The site on this target, an Rrf2 family transcriptional regulator from Geothrix, posed a problem of mixed chemistry. Its helices and a neighbouring loop presented leucines, isoleucines and phenylalanines among charged and polar groups. A binder had to cover that oily surface without leaving the polar groups cut off from water and unpaired.

Target sequence: MQHSELGIAPSRSIFHTPTRYALQVLVRLPSDGTYRLARCLAADLELPGPYLAKILQILSQCGILESHRGPAGGFRLNRAPEEITLKEVVVAMEGPEPFGDCLLGHHGGKDGCHCPIRPAWDVLQNQLTAFMAETTLQDLKVSHDLSSISDEPDRPDAVPV

Starting minibinder, 91 residues: SEDPNLELSEKDKDFLVKQLEDELGIKFSKKEREKRKKKAAALFNYMKNNPRHKKHARETAKAVRNGEAGSIYVKPFAFIMALFYKPKKKQ

Here is the predicted structure of the unmutated complex.
């Protein structure tokens, strides 16, 4: 008996696609607060510019990114990567209770889910929430660095300094 | 006296790469699977050597060893691995 069969047919991912792109953008931003242009980020991710712009706007409105206009402008992290949690990115992209009602996506009501598996689901949600709160953008940046070790080490993110 | 829950066998790494394939909805070539096994081991070693994540790493290895594909330890691991897989869209 598997939990995935007890009343869910969600996507194979625990987070929606825009959340994944948000995290991929965030790990590509320099830890030292240097700005990157939206079009450069869109090119790196091979995403349409308008789609990425919506993600960047959400992250800025939630205080995760800072934007700046002008020739040296773009977007940057608003805090050190060690201070930005996976939880707050997920909340920014998916709402204040991404798992609070139902990870299954069947019920969105604030009065609660009447699903028979709700108590087991609550335990699972609490554990996922704790993991998200303990995982930082710095952890994700290390994971990103590990994934690029074997292939293309030199990618200038800015003018050589 | 090594903690067996802090080590990943080749079978364990293969299981994790399978979970990554499921997360992405793809199937890796033999060459890519071997590369992804090394990256999975590197991420696991990072987690087990980080005090904040060591307990989670131990539970992840236990769940992997038990073949628990839907585990709350395995799925976040696979998700993190998937964040940085770049699909081939180049011409």
């Amino acid at each position: 008996m598997q939990h995935s069969e007890l009343g869910i047919a969600p996507s194979r991912s625990i987070f929606h696609t825009p959340t994944r792109y948000a995290l991929q953008v965030l790990v590509r931003l320099p830890s030292d607060g240097t700005y990157r242009l939206a079009r450069c980020l869109a090119a790196d991710l091979e995403l349409p510019g308008p789609y990425l712009a919506k993600i960047l706007q959400i992250l800025s409105q939630c205080g995760i990114l800072e934007s700046h206009r002008g020739p040296a402008g773009g977007f940057r992290l608003n805090r050190a990567p060690e201070e930005i949690t996976l939880k707050e990115v997920v909340v920014a992209m998916e709402g204040p209770e991404p798992f609070g009602d139902c990870l299954l996506g069947h019920h969105g009501g604030k009065d609660g889910c009447h699903c028979p598996i709700r108590p087991a689901w609550d335990v699972l949600q609490n554990q996922l929430t704790a993991f998200m709160a303990e995982t930082t953008l710095q952890d994700l940046k290390v994971s990103h660095d590990l994934s690029s070790i074997s292939d293309e080490p030199d990618r200038p993110d800015a003018v050589p300094v | 006296s090594e903690d067996p829950n802090l080590e990943l066998s080749e079978k364990d790494k293969d299981f994790l790469v399978k979970q990554l394939e499921d997360e992405l909805g793809i199937k890796f070539s033999k060459k890519e699977r071997e590369k992804r096994k090394k990256k999975a081991a590197a991420l696991f070693n990072y987690m087990k050597n980080n005090p904040r994540h060591k307990k989670h790493a131990r539970e992840t290895a236990k769940a992997v060893r038990n073949g628990e594909a839907g585990s709350i330890y395995v799925k976040p691991f696979a998700f993190i691995m998937a964040l940085f897989y770049k699909p081939k869209k180049k011409q």

The binder's fourth helix lay against the hydrophobic residues, while its second and third helices reached the region around target Asp139. Nothing was measured in an assay: all structures and effects on binding were model predictions. Each candidate was made from the best design so far, the incumbent, and its replacements were carried forward only if it came out ahead.

## Candidate 1: positions 23, 35 and 52

Glutamate 23 to tryptophan, lysine 35 to histidine and arginine 52 to aspartate together made predicted binding far weaker. The model could not place this binder reliably. Binder Arg52 had formed a salt bridge with target Asp139, so aspartate plausibly introduced repulsion. However, binder Glu23 had hydrogen-bonded to target Ser13, and no replacement could be blamed alone.

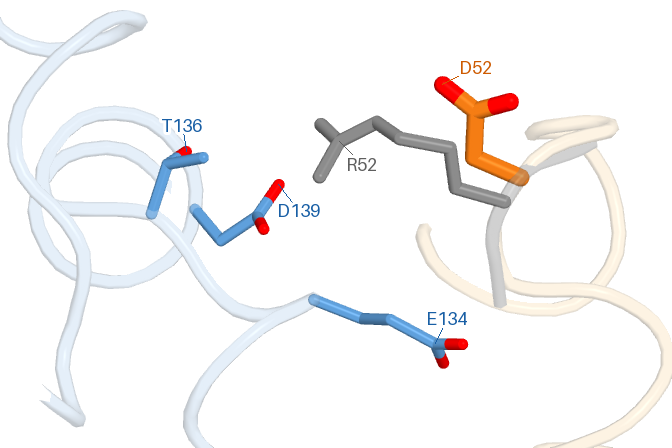
Arginine 52 (gray) to aspartate (orange), laid onto the earlier pose, with target Glu134 and Asp139 (blue). These views use one predicted model apiece and draw its polar contacts as dashes; the description keeps to bonds found in a majority of the models.

## Candidate 2: position 79

With phenylalanine 79 to valine, predicted affinity fell. From the fourth helix, the ring had touched target Ile14, Phe15 and Leu23. Valine kept the first two but was apparently too short to reach Leu23.

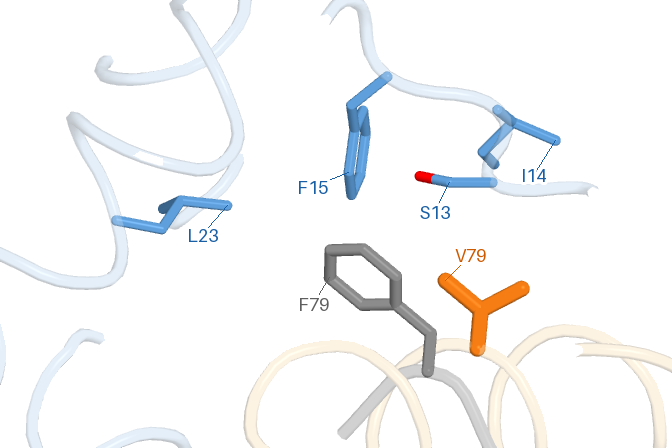
Phenylalanine 79 to valine, with target Ile14, Phe15 and Leu23.

## Candidate 3: position 72

Isoleucine 72 to histidine gave a poorer predicted binder. Isoleucine, on the fourth helix, had rested against target Leu124 and Gln127. Histidine hydrogen-bonded to Gln127 but left Leu124, and the binder shifted, suggesting that the polar bond did not repay the lost hydrophobic contact.

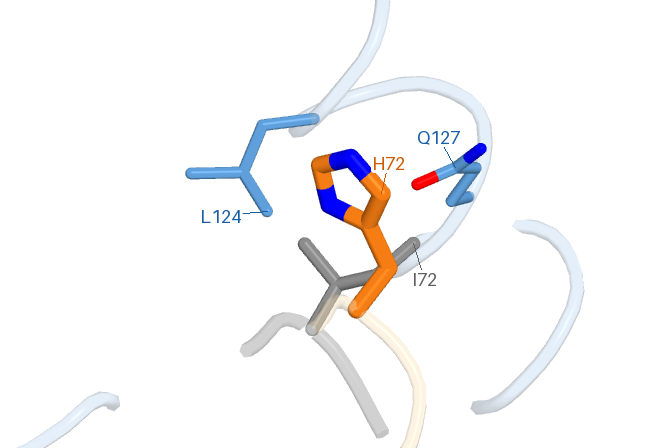
Isoleucine 72 to histidine, with target Leu124 and Gln127.

## Candidate 4: positions 72, 75 and 79

Combining isoleucine 72 to asparagine, lysine 75 to arginine and phenylalanine 79 to leucine sent computed binding sharply down. No dependable binding arrangement emerged. All three original side chains had touched hydrophobic target residues, but their shares in the loss could not be separated.

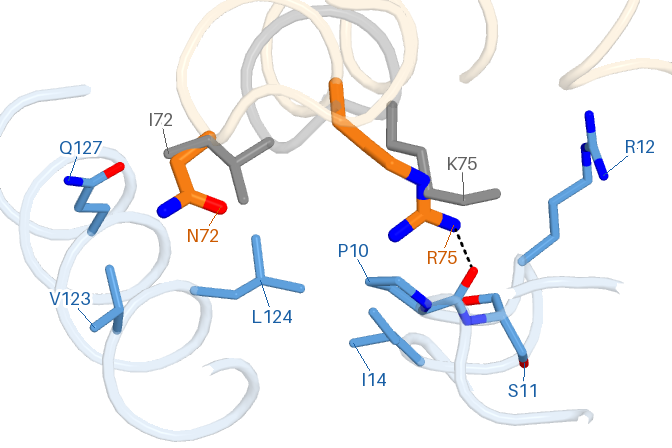
Isoleucine 72 to asparagine and lysine 75 to arginine, with target Ile14, Leu124 and Gln127.

## Candidate 5: position 82

Alanine 82 to lysine came out behind in the prediction. Alanine, on the fourth helix, had made no lasting target contact. Lysine brought a positive charge near target Arg20, probably causing repulsion, and binder Glu23 lost its hydrogen bond to target Ser13.

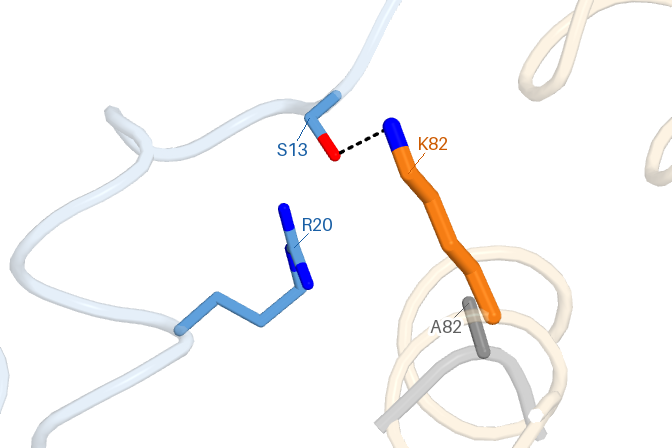
Alanine 82 to lysine, with target Ser13 and Arg20.

## Candidate 6: position 53

With histidine 53 to leucine, predicted affinity rose, and this candidate became the incumbent. The third-helix histidine had touched target Thr135 and hydrogen-bonded to Asp139. Leucine lay against both and also reached target Phe131 and Glu134, while binder Asn50 now bonded to Asp139. The exchange may have added nonpolar contact without stranding the carboxylate.

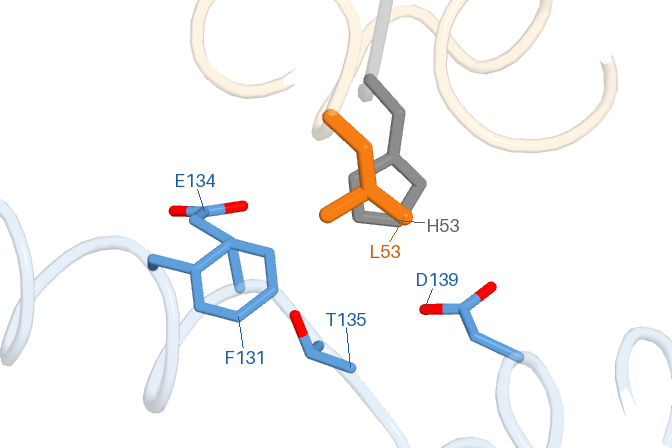
Histidine 53 to leucine, with target Phe131, Glu134, Thr135 and Asp139.

## Candidate 7: position 76

Proline 76 to methionine produced a better predicted binder and was kept. In the incumbent, proline had touched target Ile14 and Leu128; methionine added Phe15 and Phe131. Its flexible, nonpolar chain probably filled the space between them, and removing proline may also have steadied the fourth helix.

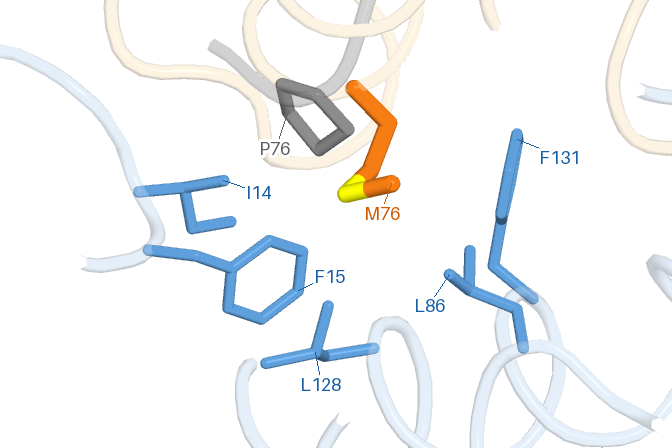
Proline 76 to methionine, with target Ile14, Phe15, Leu128 and Phe131.

## Candidate 8: position 80

After isoleucine 80 to serine, predicted affinity fell steeply. Isoleucine had extended from the fourth helix to target Phe131 and Leu140. Small, polar serine held neither contact and probably left hydrophobic surface uncovered.

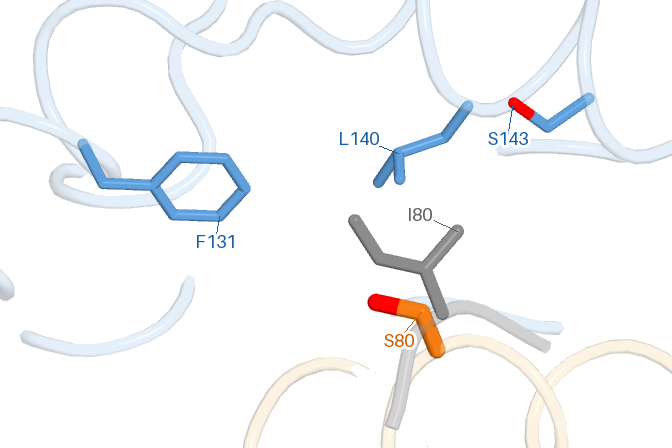
Isoleucine 80 to serine, with target Phe131 and Leu140.

## Candidate 9: position 76

Methionine 76 to arginine made predicted binding much weaker. Of methionine's partners, arginine retained only target Phe131. Length alone was evidently insufficient, and the charged tip likely suited these oily surroundings poorly.

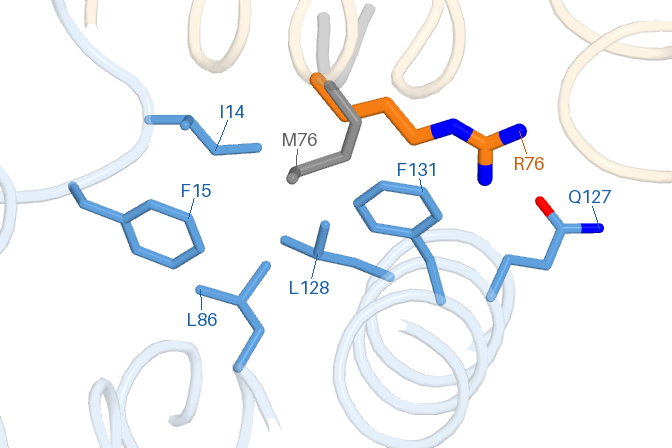
Methionine 76 to arginine, with target Ile14, Phe15, Leu128 and Phe131.

## Candidate 10: positions 36, 43 and 75

Arginine 36 to lysine, leucine 43 to asparagine and lysine 75 to phenylalanine came out ahead in the prediction, and all three entered the incumbent. Binder Lys75 had only grazed the target's loop, whereas phenylalanine lay against its Pro10, Ser11, Ile14 and Phe15. On the binder's second helix, Asn43 turned a glancing contact with target Ser143 into a hydrogen bond, and position 36 still made no steady contact. Either new interaction could have contributed.

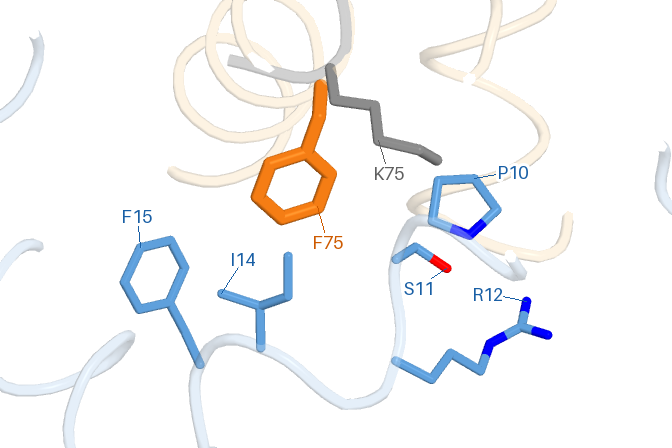
Lysine 75 to phenylalanine, with target Pro10, Ser11, Ile14 and Phe15.

## Candidate 11: positions 39, 52 and 72

Lysine 39 to serine, arginine 52 to alanine and isoleucine 72 to tryptophan gave a far poorer predicted binder. Tryptophan kept isoleucine's partners, reached target Phe131 and hydrogen-bonded to Gln127. Meanwhile, alanine gave up the salt bridge to target Asp139, and serine traded contact with target Ser147 for a backbone bond to Leu146. Binder Tyr73 and Phe75 also lost contacts, so both crowding and the missing charge pair were possible causes.

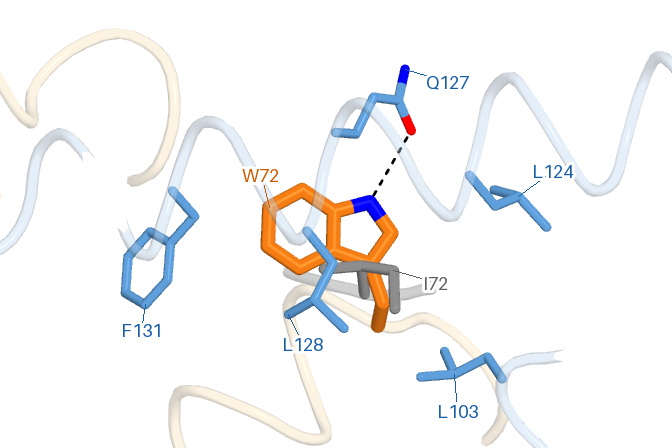
Isoleucine 72 to tryptophan, with target Leu124, Gln127, Leu128 and Phe131.

## Candidate 12: position 75

Phenylalanine 75 to tyrosine left predicted affinity about level, so phenylalanine stayed. Tyrosine lost target Pro10 and Ser11 but held Ile14 and Phe15, which suggested that these were the ring's more important partners.

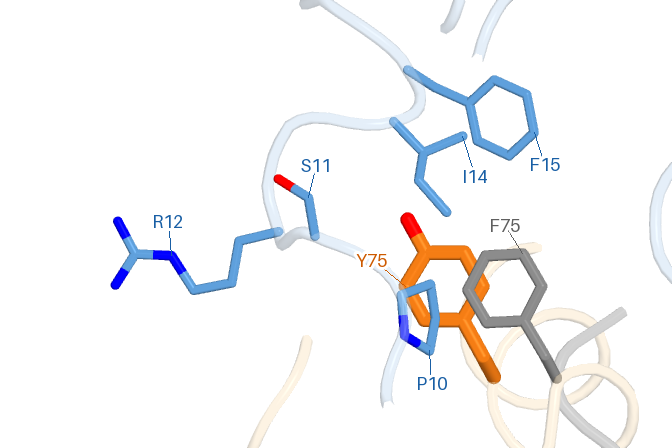
Phenylalanine 75 to tyrosine, with target Pro10, Ser11, Ile14 and Phe15.

## Candidate 13: positions 53, 75 and 76

With leucine 53 to histidine, phenylalanine 75 to lysine and methionine 76 to proline, computed binding went far down. Restoring these starting residues shifted the binder, and positions 75 and 76 no longer covered target Phe15, Leu128 or Phe131. Histidine's hydrogen bond to target Asp139 and lysine's to the backbone of target Arg12 apparently could not compensate.

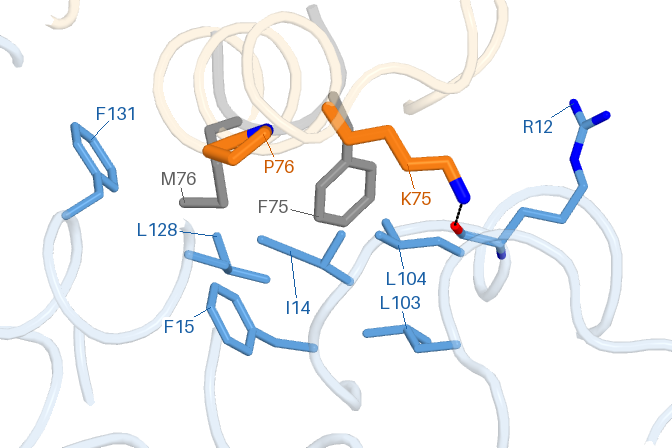
Phenylalanine 75 to lysine and methionine 76 to proline, with target Ile14, Phe15, Leu128 and Phe131.

## Candidate 14: position 84

Predicted binding was weaker with phenylalanine 84 to tyrosine. Both rings reached from the fourth helix to target Val27, Ser143 and His144. Tyrosine added Ser147, but exchanged packing against target Leu140 for a hydrogen bond to its backbone. Removing the hydroxyl from water may have cost more than that bond returned.

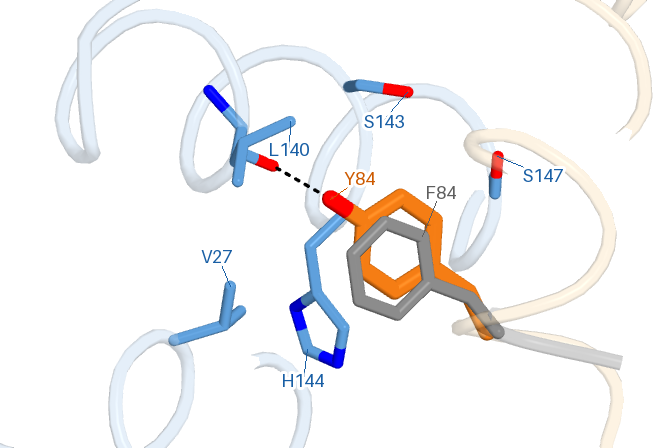
Phenylalanine 84 to tyrosine, with target Val27, Leu140, Ser143 and His144.

## Candidate 15: positions 27, 55 and 84

Lysine 27 to isoleucine, lysine 55 to alanine and phenylalanine 84 to tyrosine came out far behind in the prediction. Tyrosine made the same contacts as before, so the larger drop pointed to the other replacements. Losing the salt bridge from binder Lys55 to target Glu134 was the likelier cause, since position 27, in a loop, made no lasting target contact, but neither was tested alone.

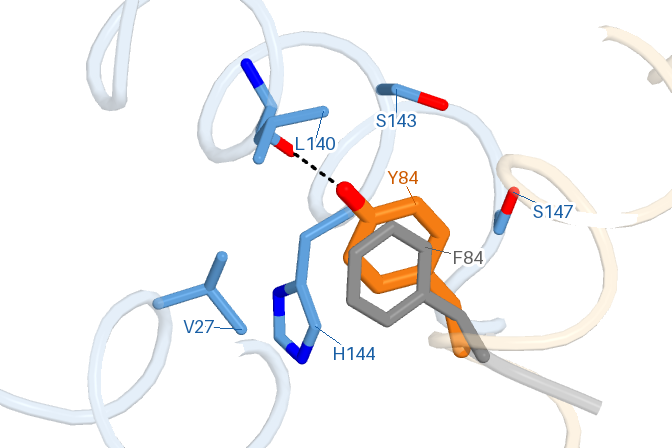
Phenylalanine 84 to tyrosine, with target Val27, Leu140 and Ser147.

## Candidate 16: position 18

Lysine 18 to alanine left computed binding essentially unchanged and was not kept. Neither side chain engaged the target from this first-helix position.

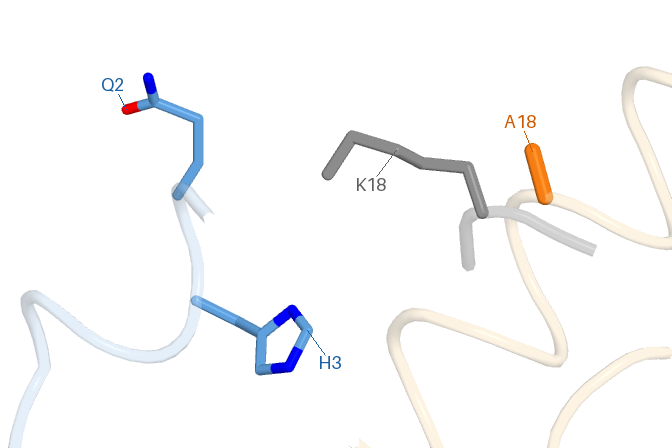
Lysine 18 to alanine, with target Gln2 and His3.

## Candidate 17: position 22

Aspartate 22 to methionine roughly tied in the prediction, and the incumbent stood. A backbone hydrogen bond from this first-helix position to target Arg12 disappeared, apparently at little cost.

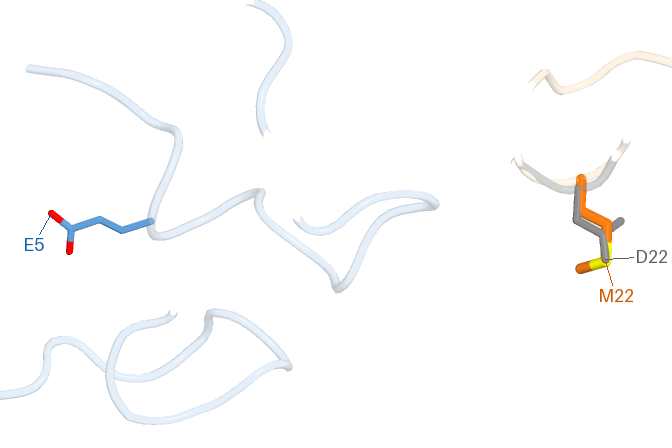
Aspartate 22 to methionine, with target Glu5.

## What the predictions favored

Candidate 10 was the best overall and a far better predicted binder than the start. It carried the new residues Lys36, Asn43, Leu53, Phe75 and Met76.

Final sequence: SEDPNLELSEKDKDFLVKQLEDELGIKFSKKEREKKKKKAAANFNYMKNNPRLKKHARETAKAVRNGEAGSIYVFMFAFIMALFYKPKKKQ

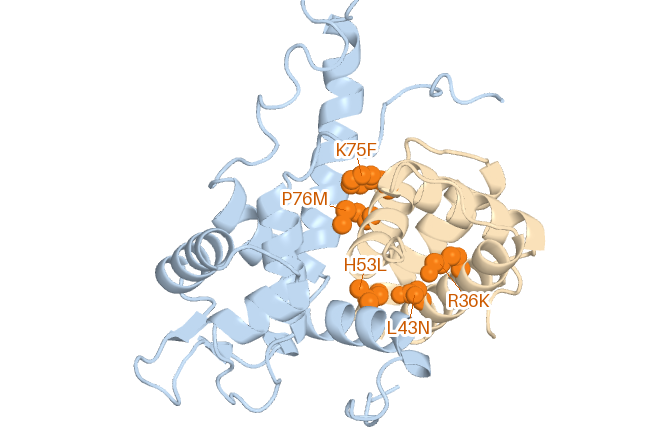
The final complex, with the target pale blue, the binder pale orange and side chains that differ from the start as orange spheres.

The predictions favored a hydrophobic face on the binder's fourth helix: isoleucine at 72 and 80, methionine at 76, phenylalanine at 79 and 84, and probably an aromatic ring at 75. Beside that face they favored leucine at 53. Combined replacements also suggested keeping binder Arg52 and Lys55 opposite target Asp139 and Glu134, and perhaps binder Asn43 opposite target Ser143.

The changes to avoid were smaller side chains at 79 or 80, polar or charged groups at 72, 76, 80 or 84, proline at 76, and a positive charge at 82 near target Arg20. At 72 and 84, a hydrogen bond gained at the expense of hydrophobic contact left predicted binding weaker.